Side-chain replacements in a nanobody against an anti-anti-sigma factor

The binder, a 114-residue nanobody, covered a surface of the Lysobacter ruishenii anti-anti-sigma factor made up of helices, strands and connecting loops, rich in charged side chains. Structures and effects on binding alike came from a prediction model, so they are plausible estimates and not measurements.

Target sequence: MGDGREHMDQGAPAGCRVKVEIGVLADGARARLSGDLDISCVASAKAALLDAIECHPELEFDLSGIRRLDAAGMQLLILCKRMASQRRHGLRLVDHSPAVIEQFELFNLAAVFGDPMVVPARSNEG

Starting binder: DVQLQESGGGLVQAGGSLRLSCAASGSVSNFDSLGWWRQAPGKEREFVARIWIDGDTILADSVKGRFTISIDSAENTLALQMNRLKPEDTAVYYCFADGLLVYWGQGTQVTVSS

This is the structural model for those sequences.
């Protein structure tokens, strides 16, 4: 009883499959995102990503490992860009995987047509 | 839809200077910052400098004190003044325009001989 390392349920609550790895580069930092950046994972990833933005005046998000991205994940990336710009920290989204490219193209088409098929516009998690 | 054109690269001896320029054409309305990155053969891309539209700047630690980034409002161009060049600065230099998406130019070669 009473070991403080059990705040996460072991093995069972694997609803989130995103991983964020921060690496220091000679000229800044790089956060490698891998796995699923979707509605089940955005809350778990958000704190790590915003902390990386806060800590590094220039940062890359390496998106090459993202296997799945949905509208919630897309909105998190947009939030990160806006938060970085507000703090005058640079954030580049780089090395887009095929899954990420598909979502960027779908998002741009929705924005062009003015179609609100992306529902989370009125729910603000961040 | 956006084209970026770098110029001013070339061969220079260590200790010398070069000035790079970047001209943008097309639809440029959605950018909040401009900048430069570089890539040497066999190495990962390396951030060099960024300037926000309001004039704030960031330079990579490896170029602070030697490089200056600016926007020439008379010519509507982004510039990178590079002084006291070292062989380690040898790379293809790319300007970028950054907003929700990032656009890069074709690059200009800078070679610094020892």
């Amino acid at each position: 009883m009473g070991d403080g390392r059990e705040h996460m349920d072991q093995g069972a609550p694997a609803g989130c499959r995103v991983k964020v790895e921060i690496g220091v580069l000679a000229d800044g930092a790089r956060a490698r995102l891998s796995g699923d950046l979707d509605i089940s994972c955005v809350a778990s990833a958000k704190a790590a990503l915003l902390d990386a933005i806060e800590c590094h005046p220039e940062l890359e998000f390496d998106l090459s490992g993202i296997r799945r991205l949905d509208a919630a994940g897309m909105q998190l990336l947009i939030l990160c860009k806006r938060m970085a710009s507000q703090r005058r920290h640079g954030l580049r989204l780089v090395d887009h995987s095929p899954a990420v490219i598909e979502q960027f193209e779908l998002f741009n088409l929705a924005a062009v047509f003015g179609d609100p098929m992306v529902v989370p516009a009125r729910s603000n998690e961040g | 839809d956006v084209q970026l054109q770098e110029s001013g690269g070339g061969l220079v001896q260590a200790g010398g200077s070069l000035r790079l320029s970047c001209a943008a054409s097309g639809s440029v309305s959605n950018f909040d910052s401009l900048g430069w990155w570089r890539q040497a053969p066999g190495k990962e891309r390396e951030f060099v400098a960024r300037i926000w539209i309001d004039g704030d700047t960031i330079l990579a630690d490896s170029v602070k004190g030697r490089f200056t980034i600016s926007i020439d409002s008379a010519e509507n161009t982004l510039a990178l003044q590079m002084n006291r060049l070292k062989p380690e600065d040898t790379a293809v230099y790319y300007c970028f325009a950054d907003g929700l998406l990032v656009y890069w130019g074709q690059g200009t070669q800078v070679t610094v001989s020892s």

Residues are numbered sequentially along each chain, not by an antibody scheme. Initially, binder Arg50 in CDR2 formed a salt bridge with target Glu58, binder Asp54 and Asp56 paired with target Arg88, and binder Asp98 in CDR3 paired with target Lys81. Each round altered the parent, the best design up to that point.

1. Arg50Glu, in CDR2, came out far behind in the prediction. Besides its salt bridge, the arginine had rested against target Gly90, near the like charge of target Arg92. The variant could not be placed reliably, probably because an attraction to target Glu58 had become a repulsion.

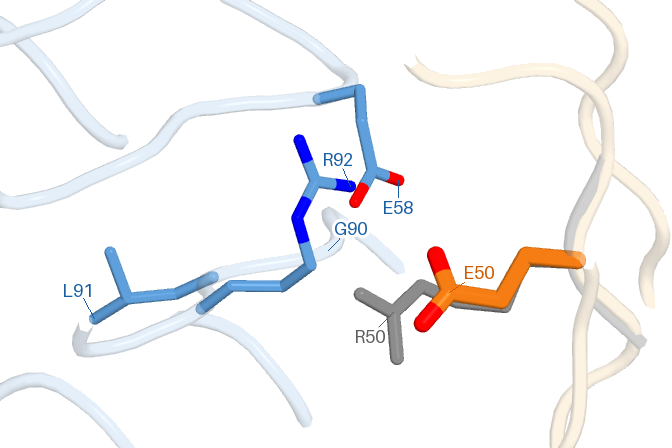
Arg50Glu overlaid on the parent's pose, with the old side chain gray, the new one orange and target Glu58, Gly90 and Arg92 blue. Dashes in these pictures mark polar contacts in a single prediction; the text counts only contacts that most of the models share.

2. With Arg50Tyr, the modelled interaction became much weaker, and no dependable binding position emerged. Tyrosine is large and can donate a hydrogen bond, but lacks the positive charge that target Glu58 presumably required.

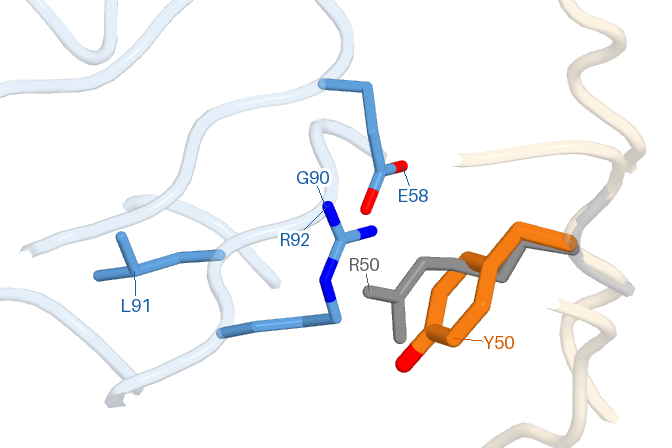
Arg50Tyr overlaid on the parent's pose near target Glu58, Gly90 and Arg92.

3. Ile58Val, also in CDR2, fell behind the parent in the prediction. The isoleucine had leaned on target Pro57, whereas the variant's placement was uncertain. Valine, one carbon smaller, may not have reached that loop as well.

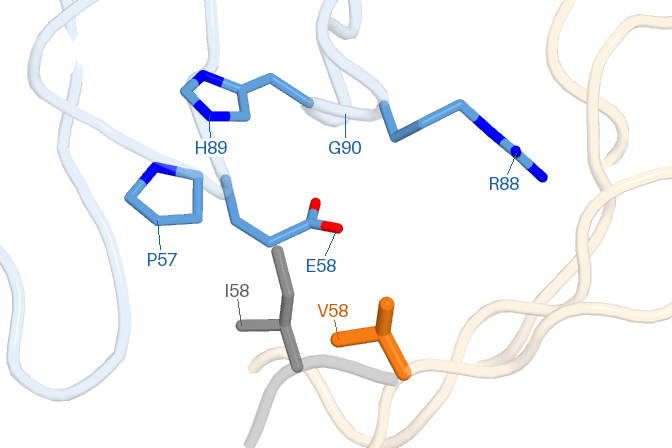
Ile58Val beside target Pro57, Glu58 and Arg88.

4. Trp52Tyr and Asp54Lys in CDR2, with Asp98Glu in CDR3, greatly weakened the modelled interaction. The tryptophan had lain against target Arg88 and His89, and the aspartates had paired with target Arg88 and Lys81. No reliable complex resulted. A lysine facing an arginine was a plausible cause, though the replacements were not tested separately.

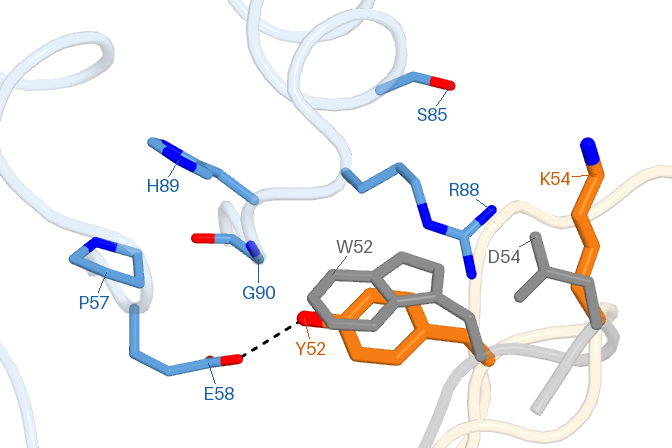
Trp52Tyr and Asp54Lys near target Ser85, Arg88 and His89.

5. Arg50Lys combined with Leu100Asn in CDR3 finished far behind in the prediction, without a settled orientation. Lysine kept the charge facing target Glu58 but had less reach and hydrogen-bonding capacity. Asparagine put a polar group where leucine had grazed target Ile78, Lys81 and Leu93. Either could have been responsible.

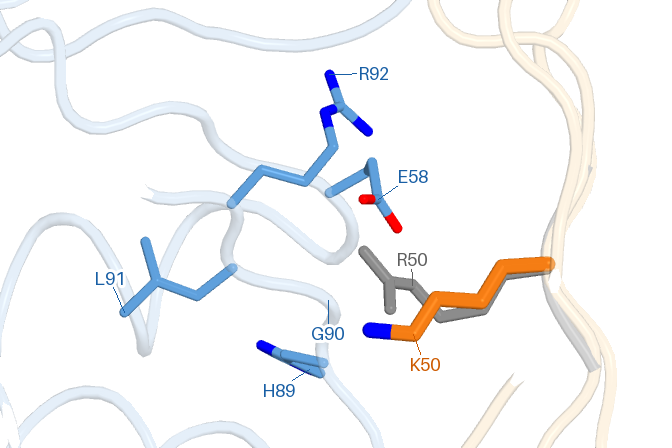
Arg50Lys overlaid on the parent's pose near target Glu58, Gly90 and Arg92.

6. Ser29Phe and Asn30Gly in CDR1, together with Ile58Arg, came out ahead in the prediction and gave the new parent. Neither CDR1 position touched the target consistently, before or after. Binder Arg58 kept the contact with target Pro57, added a salt bridge to target Glu58, and hydrogen-bonded to the backbone of target Pro57 and Arg88. As the binder shifted, its Asp32 paired with target Lys81 and its Leu100 gained a backbone hydrogen bond with target His96. A long, cationic donor seemed well suited to this spot, but its share of the gain was not isolated.

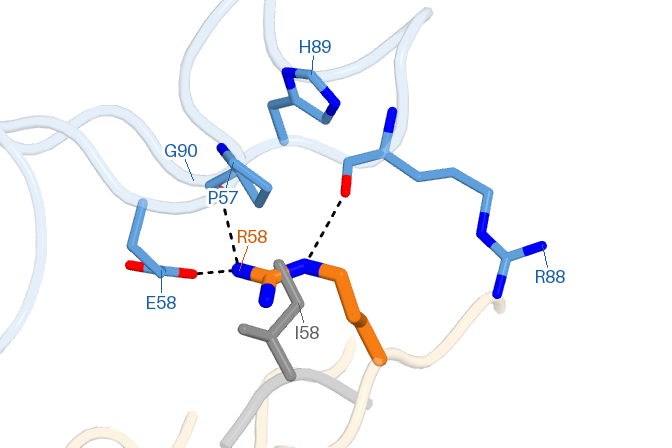
Ile58Arg among target Pro57, Glu58 and Arg88.

7. The reversion Phe29Ser weakened the modelled interaction. Although the serine touched target Val118, the binder moved and lost both the salt bridge from its Arg58 and the hydrogen bond from its Leu100. Phenylalanine therefore appeared to help indirectly, perhaps by shaping CDR1.

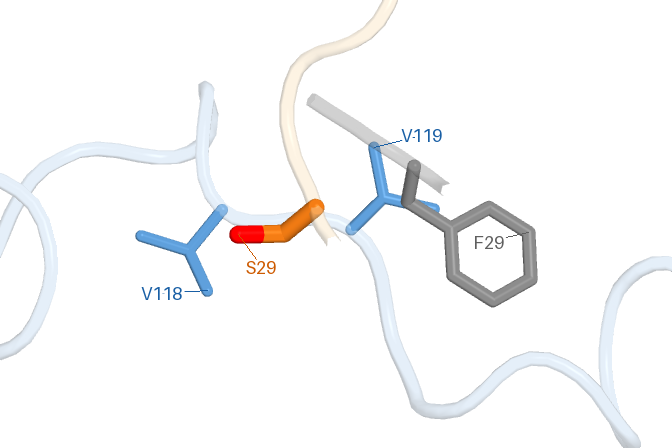
Phe29Ser near target Val118 and Val119.

8. Gly30Tyr, in CDR1, trailed the parent in the prediction. The ring met target Met117, where glycine had made no lasting contact, and the binder shifted. The added contact did not explain the decline, though accommodating a bulky ring may have carried a cost.

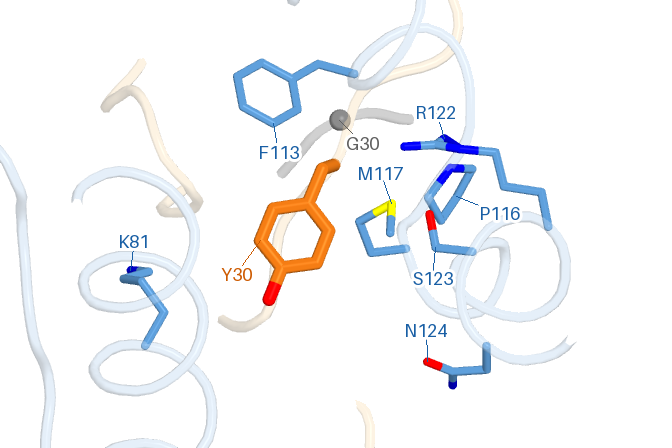
Gly30Tyr near target Phe113, Pro116 and Met117.

9. Gly30Gln, Arg50Lys and Arg58Lys left the modelled interaction much weaker and the complex poorly defined. Both binder arginines had engaged target Glu58, while the glycine had no regular partner. Positive charge alone may have been insufficient there, although the glutamine could also have contributed.

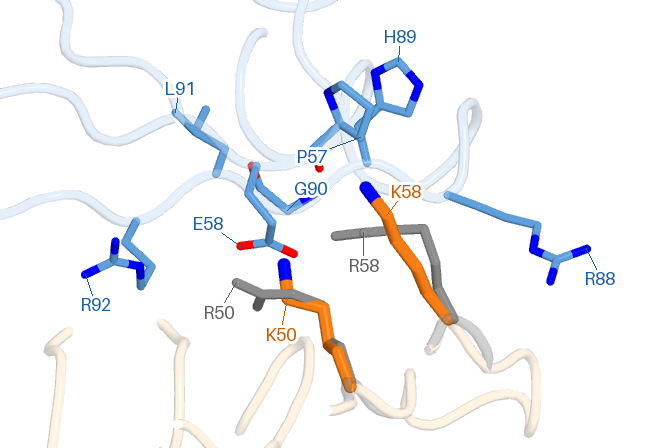
Arg58Lys and Arg50Lys overlaid on the parent's pose near target Pro57, Glu58 and Arg88.

10. Phe31Tyr and Asp32Ser in CDR1, with Arg58Gly, put the design far behind in the prediction. The phenylalanine had made no sustained contact, but the other replacements removed the side chains pairing with target Lys81 and Glu58. Those losses together may explain why the binder could not be positioned with confidence.

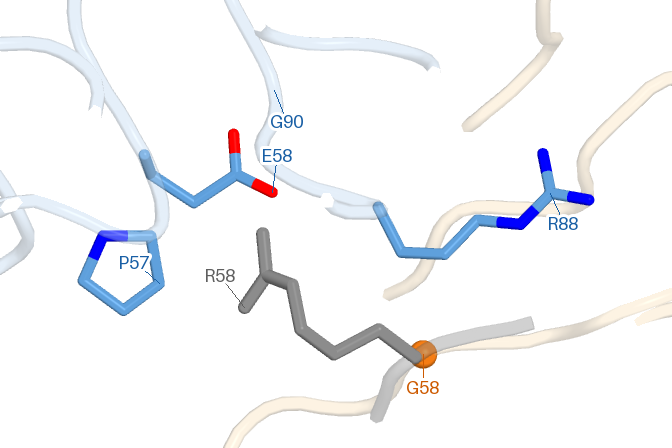
Arg58Gly near target Pro57, Glu58 and Arg88.

11. Val102Ser, in CDR3, strengthened the modelled interaction and was carried forward. Serine retained valine's contact with target Arg92 and added a hydrogen bond to the backbone of target Leu93, suggesting that a small hydroxyl suited this strand. The binder shifted, so that its Arg50 no longer sat near the like charge of target Arg92 and its Asp98 parted from target Lys81.

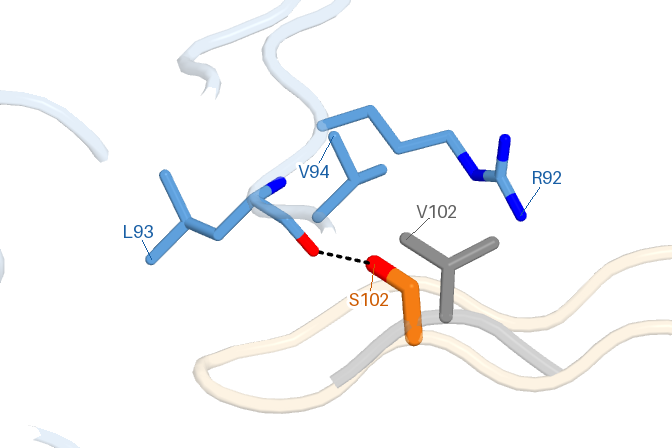
Val102Ser beside target Arg92, Leu93 and Val94.

12. Arg50Leu came out far behind in the prediction, with no trustworthy placement. Leucine might have packed near target Gly90 but could not supply the salt bridge to target Glu58. As with glutamate and tyrosine, losing that pairing was the likely cause.

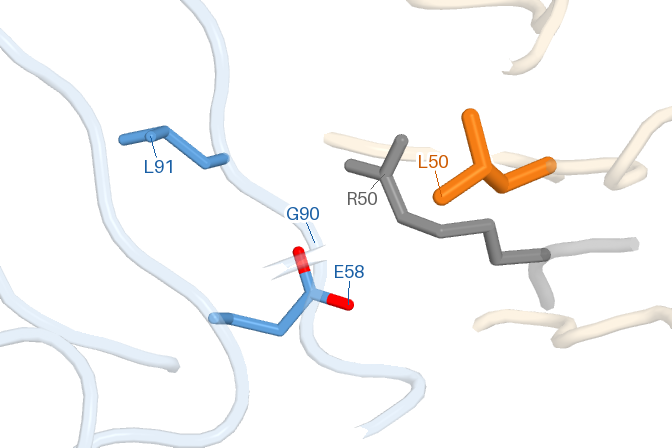
Arg50Leu near target Glu58, Gly90 and Leu91.

13. The modelled interaction weakened sharply with Gly30Leu, Asp54Tyr and Asp98Trp. The glycine had just brushed target Val119, binder Asp54 had paired with target Arg88, and binder Asp98 now had target Arg92 as its partner. The variant's orientation was unresolved. Lost charge pairing, added bulk or both could have accounted for this.

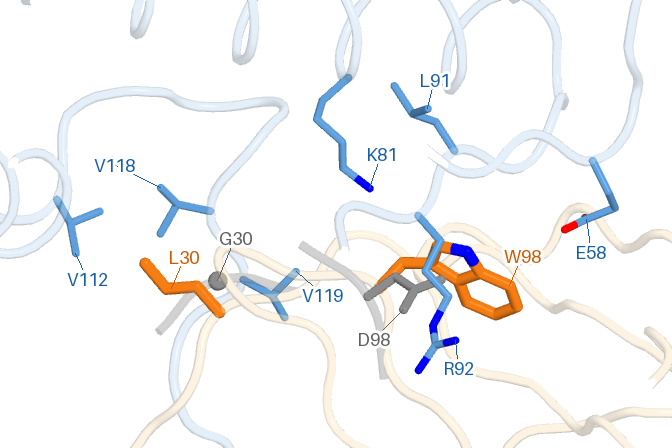
Gly30Leu and Asp98Trp overlaid on the parent's pose near target Lys81, Arg92 and Val119.

14. Ile53Asn, in CDR2, moved ahead in the prediction and became the parent. Isoleucine had lacked a stable partner, whereas the asparagine hydrogen-bonded to the backbone of target Phe113. In the adjusted complex, binder Leu34 met target Met117, and binder Leu100 reached target Leu77 and Phe113. The amide may have anchored this loop and so encouraged nonpolar packing nearby.

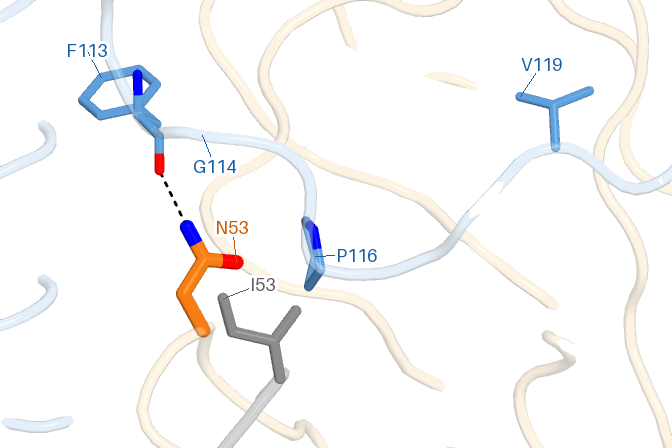
Ile53Asn near target Phe113, Gly114 and Pro116.

15. Phe29Gln with Gly99Phe in CDR3 made the modelled interaction far weaker. Binder position 29 lost a light touch on target Ala110, while position 99 kept its backbone hydrogen bond to target Lys81 and gained contact with target Met117. The binder shifted and its Asp98 rejoined target Lys81, but the packing gained in round 14 disappeared. The new ring may have displaced binder Leu34 and Leu100, although round 7 suggested that removing binder Phe29 was also costly.

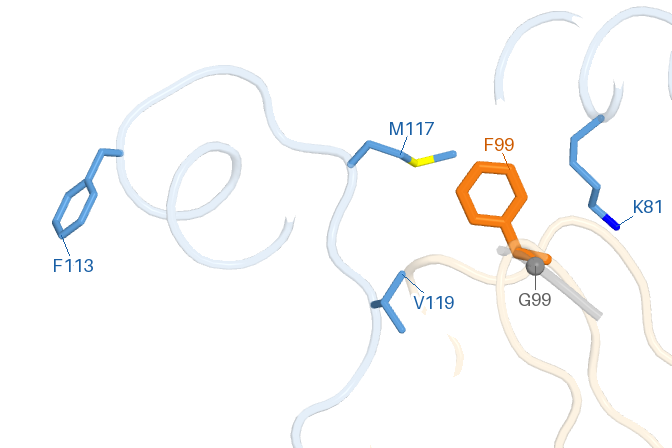
Gly99Phe near target Lys81, Phe113 and Met117.

16. Asp56Gly in CDR2 and Leu101Asn in CDR3 came out ahead in the prediction, and both were retained. Glycine gave up the salt bridge to target Arg88, and binder Ser102 lost contact with target Arg92. Asparagine stayed against target Phe104 and turned leucine's packing on target His96 into a hydrogen bond. That polar match may have outweighed the losses, but neither replacement was tried alone.

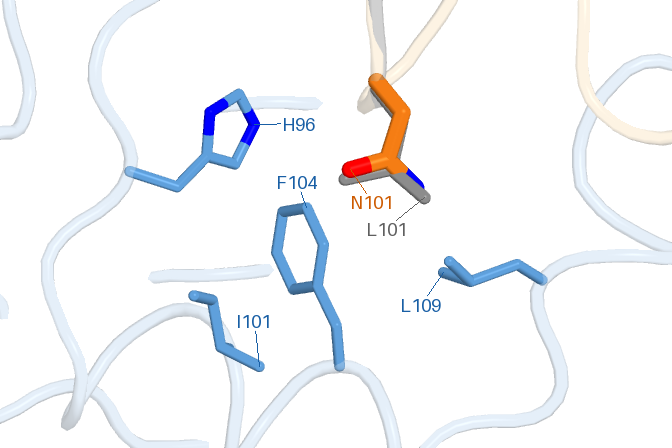
Leu101Asn beside target His96, Phe104 and Leu109.

17. Gly30Asp left the modelled interaction essentially unchanged, and the parent was kept. Glycine had skimmed target Leu109, Ala110 and Phe113. Aspartate packed against target Leu109, and binder Asn76 in the framework gained contacts with target Val118 and Val119. These additions brought no evident benefit, perhaps because a charge was a poor match for nonpolar neighbours.

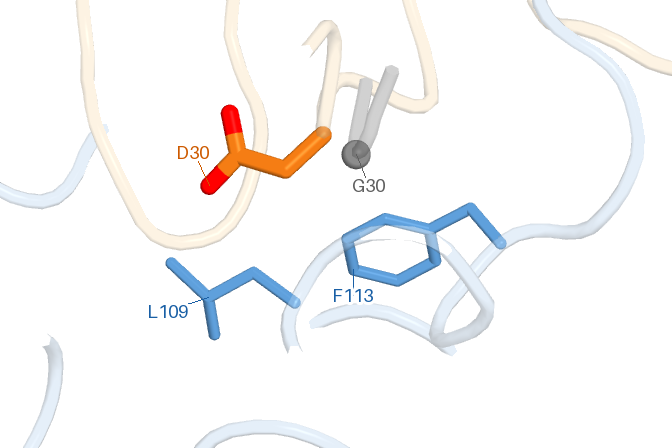
Gly30Asp near target Leu109 and Phe113.

18. Tyr103His, in CDR3, came out about level in the prediction and was not adopted. Tyrosine had only grazed target Arg92 and histidine made no persistent contact, consistent with a peripheral position.

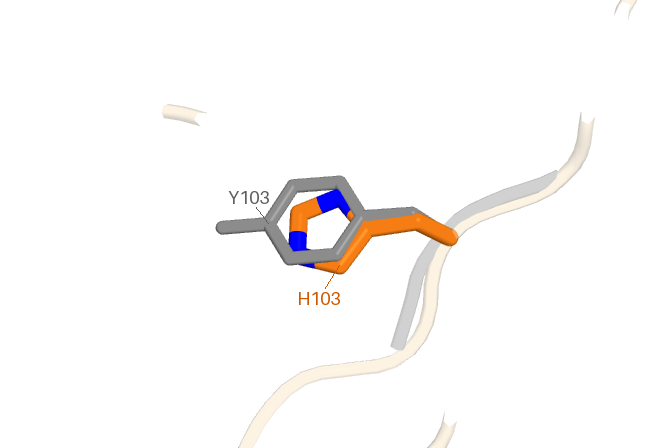
Tyr103His, with no target residue close enough to be drawn.

The best design was that of round 16, carrying Ser29Phe, Asn30Gly, Ile53Asn, Asp56Gly, Ile58Arg, Leu101Asn and Val102Ser. It came out far ahead of the starting binder in the prediction, with a confidently modelled interface.

Final binder: DVQLQESGGGLVQAGGSLRLSCAASGSVFGFDSLGWWRQAPGKEREFVARIWNDGGTRLADSVKGRFTISIDSAENTLALQMNRLKPEDTAVYYCFADGLNSYWGQGTQVTVSS

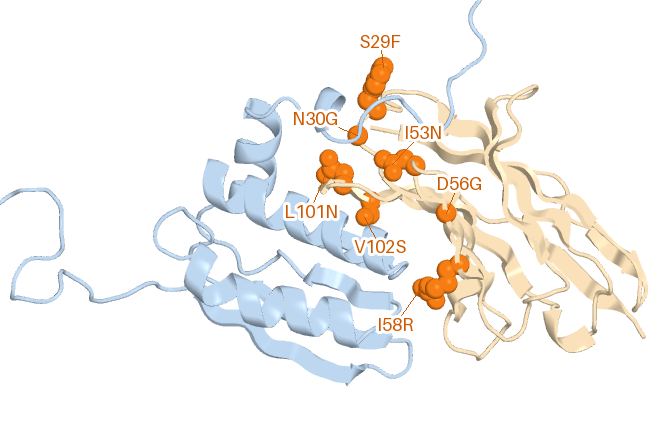
The final complex, with the target pale blue, the binder pale orange and side chains differing from the start as orange spheres.

The predictions favored charge pairing across one part of this surface. Binder Arg50 and Arg58 both engaged target Glu58, while binder Asp32, Asp54 and Asp98 met target Lys81, Arg88 and Arg92, respectively, and binder Trp52 lay against the Arg88 loop. Binder Arg50 had the firmest support, whereas the aspartates were replaced only in combinations, and binder Asp56 proved dispensable.

Elsewhere, the predictions favored small polar side chains within hydrogen-bonding reach: binder Asn53 at the backbone of target Phe113, binder Ser102 at the backbone of target Leu93 and, less certainly, binder Asn101 at target His96. Nonpolar packing came from binder Leu100, set among target Leu77, Ile78, Leu93, Phe104, Leu109 and Phe113, and from binder Phe29 against target Ala110 and Pro116. The modelled results argued against replacing binder Arg50 or Phe29 and against a bulky ring at binder position 30. More tentatively, they also disfavored bulk at binder position 99 and lysine in place of either arginine.